Client: The target is a bacterial MerR family transcriptional regulator, with this sequence: MKPLSTIIPDCVVWTTNDALANAMNISLTQLRRDAAVLKALGLIRQLQLEETQQRYKGFDRRDSEIMWLFRQLVRERGRTQAINSIHQTIEEFYHRERDRQESSRAS

The starting minibinder is: SEEEEEEEKEIREEILNYFVQQARKLGPEAFKEKYREVLIDMLNKYSIKEIEKFMKKRGIENPEDFLEVLKEVKKEIQ

Here is the predicted structure of the unmutated complex.
Amino acid sequence: MKPLSTIIPDCVVWTTNDALANAMNISLTQLRRDAAVLKALGLIRQLQLEETQQRYKGFDRRDSEIMWLFRQLVRERGRTQAINSIHQTIEEFYHRERDRQESSRAS
Amino acid sequence: SEEEEEEEKEIREEILNYFVQQARKLGPEAFKEKYREVLIDMLNKYSIKEIEKFMKKRGIENPEDFLEVLKEVKKEIQ
């Protein structure tokens, strides 16, 4: 699995629906379908800002990472297998992040 | 739109199939622990009767363990 930084610079902490769809090279319809599934599974929140609730929906960096992991799983294994695998994929991805951080600190 | 409504039903079916399979695979106690917050959110949006009716309409098989956990979670939040 490739990190979100391969498609969106690290300094970007919020993406619009259009920006993330473009970065992942999928349609807005596909983005909405993926987001609806991940929200229903409790894996993303997809914040809607109260002051902008009419117009701005988007993803914070963590939700964007999960969207990107899910899209990669869909491409690799198909949608049914991606749904079955996404919890474990998230756990393994962030487990490696903790191990990397701990190794840096121990040096 | 009608297309968005059909898409939402398809997504709901995908999710319910996943939960039904997970409840059978993990067993009711582990399933409840892993998904408690999501199940609470689901019960805030739909009654158990609505969920049962939808699953029957879509032909979702073997829902018994999942439904048992939903009933348990509902009691815990009342």

Consultant: The structures are models, so every effect on binding is a prediction and not a measurement.

Client: What does phenylalanine in place of the binder's Tyr18, in helix 1, do?

Consultant: The starting design has no reliable placement on the target, so Tyr18 has no known partners. Predicted binding is essentially unchanged. Removing the hydroxyl leaves the placement uncertain, and the start remains the parent.

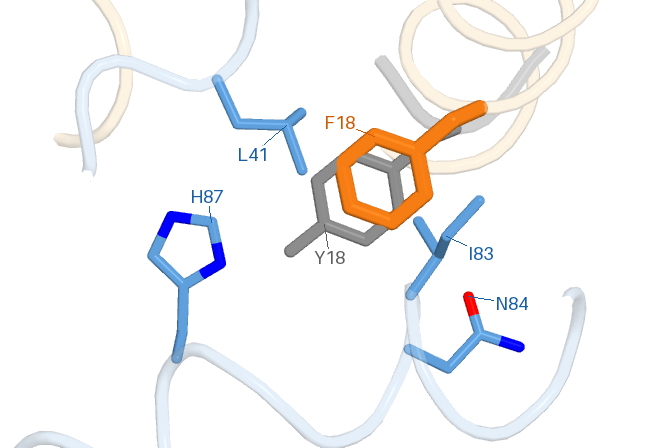
Phenylalanine in place of Tyr18 near target Leu41, Ile83, Asn84 and His87, with the old side chain gray, the new one orange and target residues blue. These views use one predicted model apiece and draw its polar contacts as dashes; some don't hold up in repeat predictions, and the text doesn't count them.

Client: What about valine in place of Tyr18, lysine in place of Phe19 and, in helix 2, isoleucine in place of Tyr35?

Consultant: None of these aromatics has defined contacts. The combination is disfavored by the calculation. Losing the rings may cost packing surface, but the binder is still unplaced and no single substitution can be blamed.

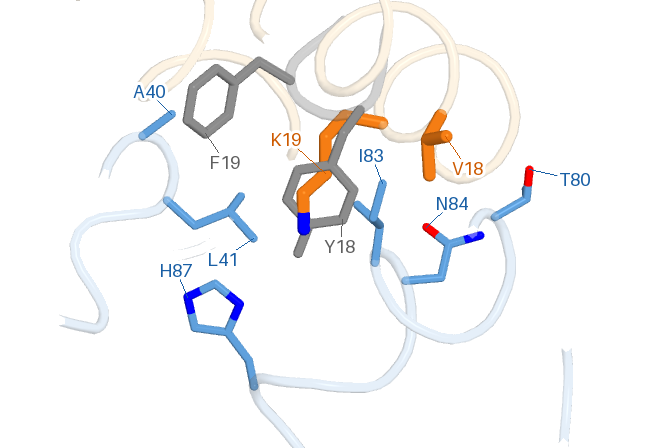
Valine in place of Tyr18 and lysine in place of Phe19, with target Ala40, Leu41, Ile83 and His87.

Client: And tryptophan in place of Tyr18?

Consultant: From the same parent, predicted binding is reduced. The larger ring may be harder to accommodate, though no dependable pose shows this.

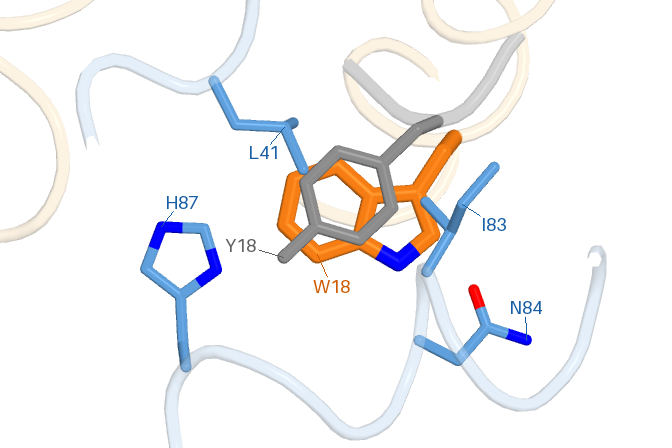
Tryptophan in place of Tyr18, with target Leu41, Ile83, Asn84 and His87.

Client: How does threonine in place of Val38, in helix 2, fare?

Consultant: Val38 has no established partners either. The substitution is predicted to be deleterious. It adds polarity at similar size, but there are no trustworthy contacts to explain the result.

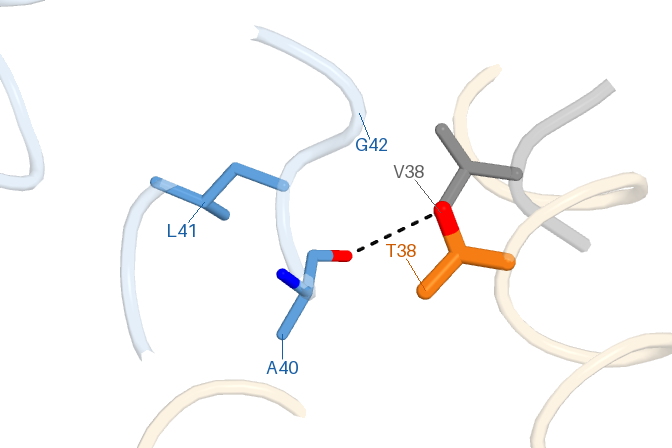
Threonine in place of Val38, with target Ala40, Leu41 and Gly42.

Client: Tryptophan in place of Tyr35?

Consultant: What Tyr35 touches is still unknown. The calculation disfavors this step. Bulk is a possible cause, although the binding mode remains unresolved.

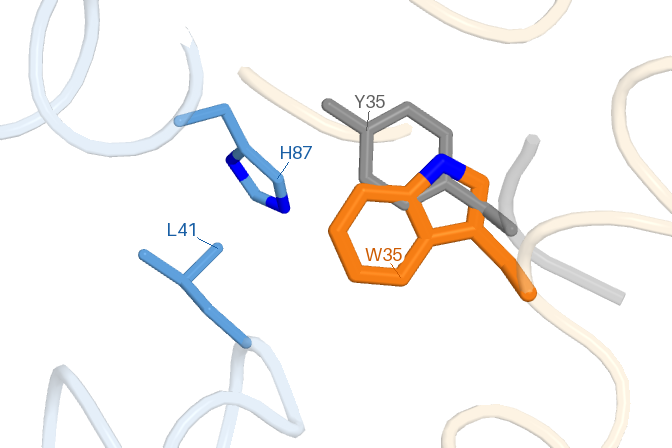
Tryptophan in place of Tyr35, with target Leu41 and His87.

Client: Take methionine in place of Ile11 with arginine in place of Glu14.

Consultant: Both lie in helix 1, without assigned contacts. Predicted binding is reduced, and the pose stays uncertain. The pair lengthens a nonpolar side chain and reverses a charge, and either could be responsible. The start is still the parent.

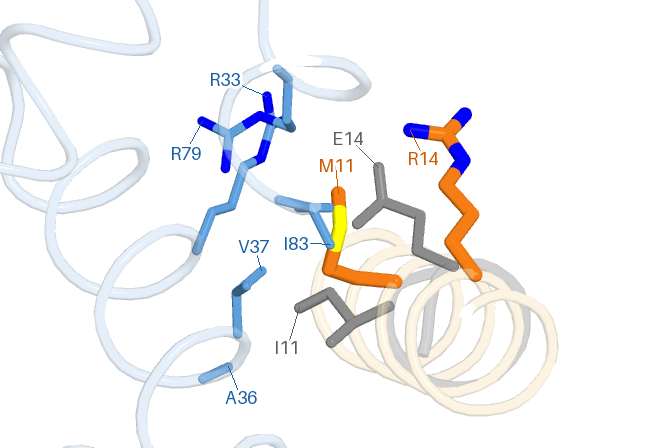
Methionine in place of Ile11 and arginine in place of Glu14, with target Arg33, Ala36, Val37, Arg79 and Ile83.

Client: What about methionine in place of Glu7 with phenylalanine in place of Tyr18?

Consultant: Neither helix 1 residue has a known partner beforehand. The pair is favored by the calculation and becomes the parent. The binder now has a credible placement, with Met7 against the target's Arg33, and Phe18 against its Leu41, Ile83 and Asn84. Methionine can lie along the hydrocarbon stem of arginine, while phenylalanine suits leucine and isoleucine. Since Phe18 alone is neutral, Met7 makes the difference here, though it may need Phe18 to do so.

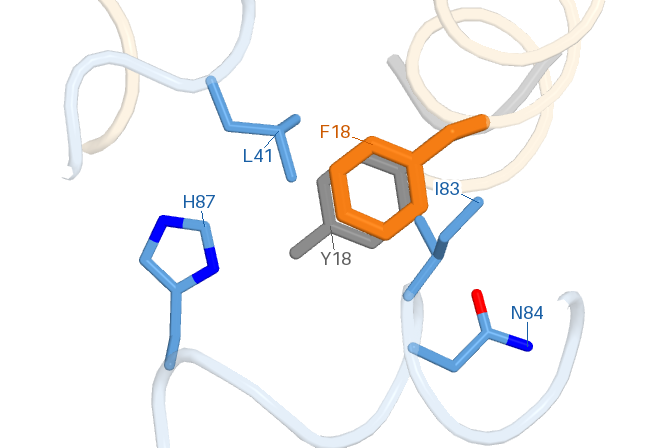
Phenylalanine in place of Tyr18, with target Leu41, Ile83, Asn84 and His87.

Client: And aspartate in place of Glu4?

Consultant: Glu4, early in helix 1, makes no lasting contact with the target. Predicted binding is improved, and Asp4 is carried forward. It has no steady partner either, but the binder's Met7 now also reaches target Arg32, and its Lys34 meets target His87. The shorter acid may act indirectly by adjusting how the binder sits.

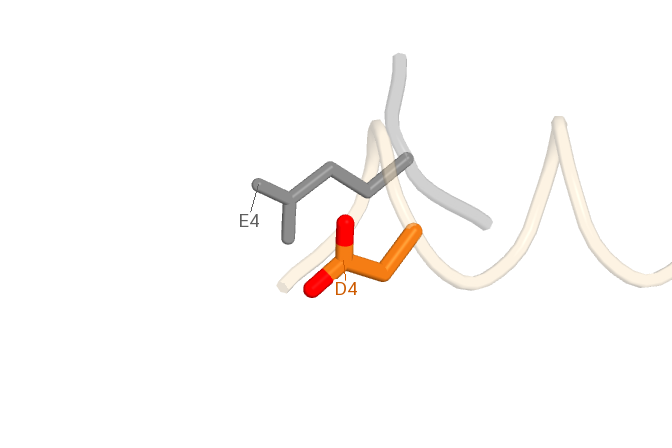
Aspartate in place of Glu4, with no target residue close enough to be drawn.

Client: How about phenylalanine in place of Ile11 and aspartate in place of Glu14?

Consultant: Ile11 rests on the target's Ala36 and Val37. Glu14 forms salt bridges with target Arg33 and Arg79, and packs against Arg79 and Ile83. This step is predicted to be strongly deleterious, so the parent stands. The defined pose disappears. The ring may crowd a tight site, or the shorter acid may fall short of the arginines.

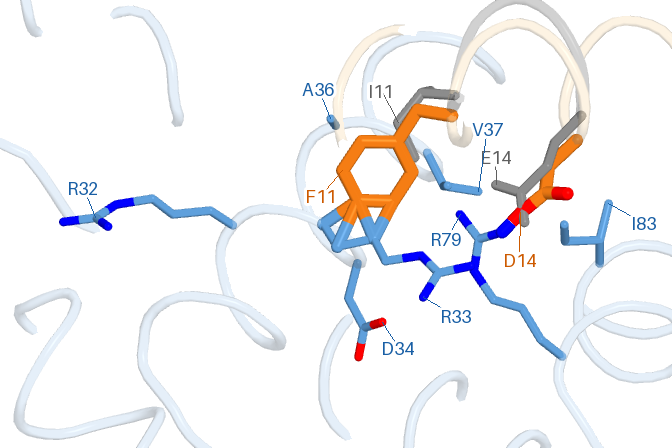
Phenylalanine in place of Ile11 and aspartate in place of Glu14, with target Arg33, Ala36, Val37, Arg79 and Ile83.

Client: Glutamine in place of Glu10?

Consultant: Glu10, in helix 1, has a salt bridge to target Arg33. Predicted binding is reduced, and Glu10 stays. Gln10 only grazes Arg33, and the binder's Met7 loses target Arg32, although its Ile15 gains target Val37. With the shape nearly preserved, the missing charge is the likely cause.

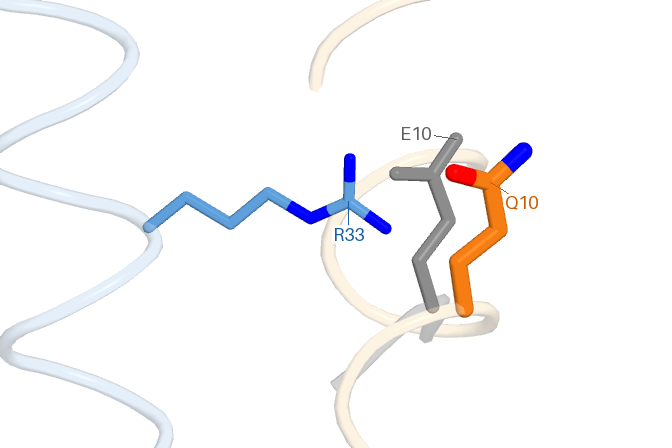
Glutamine in place of Glu10, with target Arg33.

Client: What does valine in place of Ile11 do?

Consultant: Ile11 still sits on target Ala36 and Val37. The substitution is predicted to be beneficial and enters the parent. Val11 keeps both partners, and the binder's Ile15 gains Val37. Meanwhile its Glu14 stops packing against target Arg79, and its Lys34 leaves target His87. A smaller side chain may let helix 1 settle more comfortably on this patch.

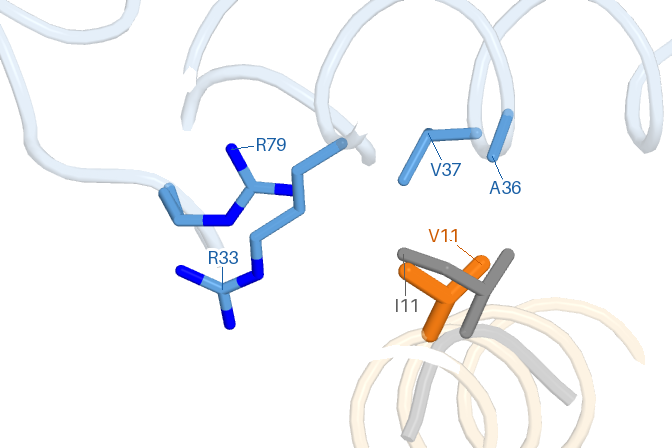
Valine in place of Ile11, with target Arg33, Ala36, Val37 and Arg79.

Client: And proline in place of Val38?

Consultant: Val38 just brushes the target's Ala40, Leu41 and Gly42. The calculation favors proline, which is kept. Pro38 packs against Leu41. Proline often disturbs helices, but here its compact nonpolar ring may fit the leucine well, which would also be consistent with the earlier result for polar threonine.

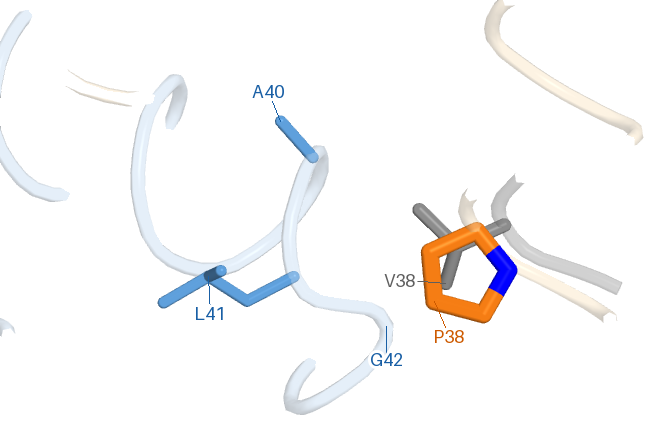
Proline in place of Val38, with target Ala40, Leu41 and Gly42.

Client: What about phenylalanine in place of Val11 with tyrosine in place of Glu14?

Consultant: Val11 contacts target Ala36 and Val37, while Glu14 bridges target Arg33 and Arg79 and lies against Arg79 and Ile83. Predicted binding is sharply reduced, and the parent is retained. Once again no reliable placement remains. Crowding and lost charge pairing are both plausible, and these paired substitutions cannot separate them.

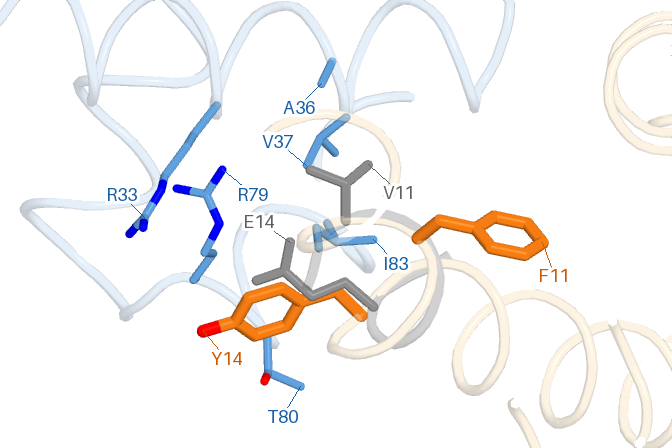
Phenylalanine in place of Val11 and tyrosine in place of Glu14, with target Arg33, Ala36, Val37, Arg79 and Ile83.

Client: Consider valine in place of Ile15, phenylalanine in place of Tyr35 and tyrosine in place of Arg36.

Consultant: Ile15, in helix 1, touches target Val37, Ala40 and Leu41. In helix 2, Tyr35 lies against target His87, and Arg36 has no steady target partner. Together the substitutions are favored by the calculation, and all join the parent. Val15 keeps Ala40 and Leu41 but releases Val37, Phe35 stays on His87, and Tyr36 makes no lasting contact. Trimmed side chains may fit better, but the contacts don't explain the gain or show which substitution earns it.

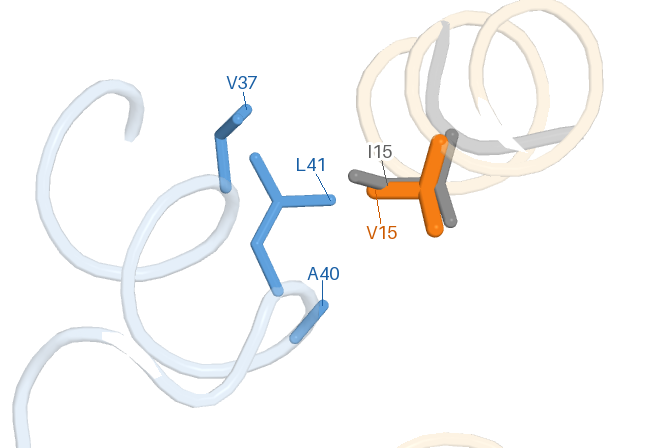
Valine in place of Ile15, with target Val37, Ala40 and Leu41.

Client: How about leucine in place of Met7, glutamate in place of Lys49 and leucine in place of Asp65?

Consultant: Met7 packs against target Arg32 and Arg33. Lys49 in helix 3 and Asp65 in helix 4 have no persistent target contacts. The set is predicted to be neutral and is not adopted. Leu7 holds Arg33 but loses Arg32, the binder's Val11 picks up Arg33, and Glu49 and Leu65 stay off the interface. Leucine may supply much the same nonpolar surface, though opposing effects could be cancelling.

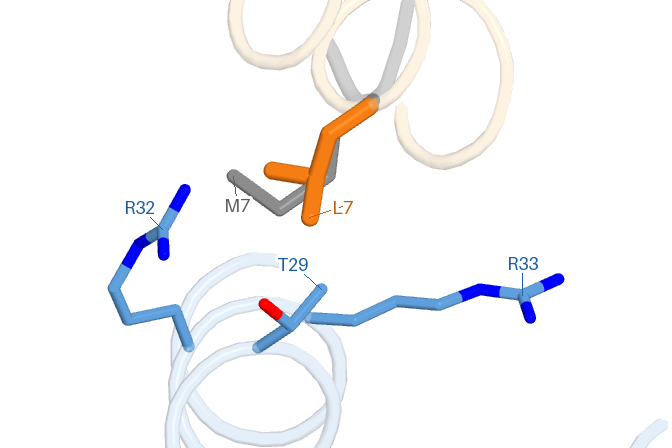
Leucine in place of Met7, with target Thr29, Arg32 and Arg33.

Client: And glutamine in place of Lys34?

Consultant: In this parent, Lys34 of helix 2 again rests on target His87. Predicted binding is about unchanged, so Lys34 stays. Gln34 hardly reaches the histidine, suggesting that this contact contributes little.

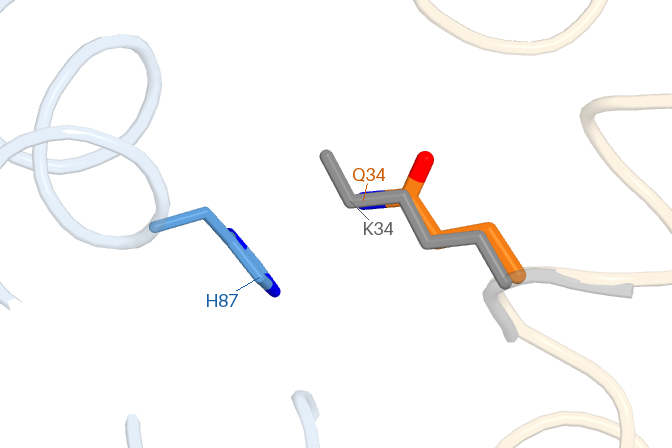
Glutamine in place of Lys34, with target His87.

Client: Which design is best overall?

Consultant: The current parent, carrying Asp4, Met7, Val11, Val15, Phe18, Phe35, Tyr36 and Pro38. Its predicted binding is greatly improved over the start, and its interface is modelled with confidence. Its sequence is: SEEDEEMEKEVREEVLNFFVQQARKLGPEAFKEKFYEPLIDMLNKYSIKEIEKFMKKRGIENPEDFLEVLKEVKKEIQ

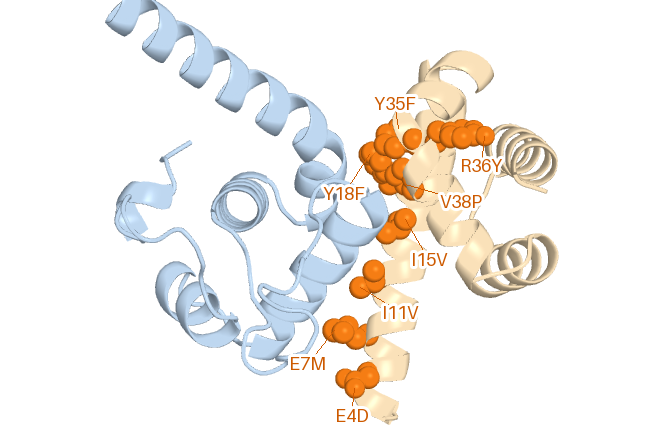
The whole final complex, with the target pale blue, the binder pale orange and side chains that differ from the start as orange spheres.

Client: What does this target want from a binder?

Consultant: The predictions favor a helix that offers acids to the target's arginines and compact nonpolar groups to the neighboring hydrophobic surface. In the final model, the binder's Asp4 forms a salt bridge with target Arg32, Glu10 with Arg33, and Glu14 with Arg33 and Arg79. Position 7 suits a nonpolar chain, such as methionine, along Arg32 and Arg33.

Further along, the binder's Val11 fits target Ala36 and Val37, and Val15 fits Ala40 and Leu41. Phe18 spans the target's Leu41, Ile83, Asn84 and His87. The binder's Phe19 and Pro38 add packing on Leu41, and Phe35 covers His87, where Lys34 seems dispensable.

The calculations argue against neutralizing the binder's Glu10, and against enlarging position 11 while replacing Glu14. More tentatively, because those designs lack a reliable pose, they also disfavor tryptophan at 18 or 35 and threonine at 38.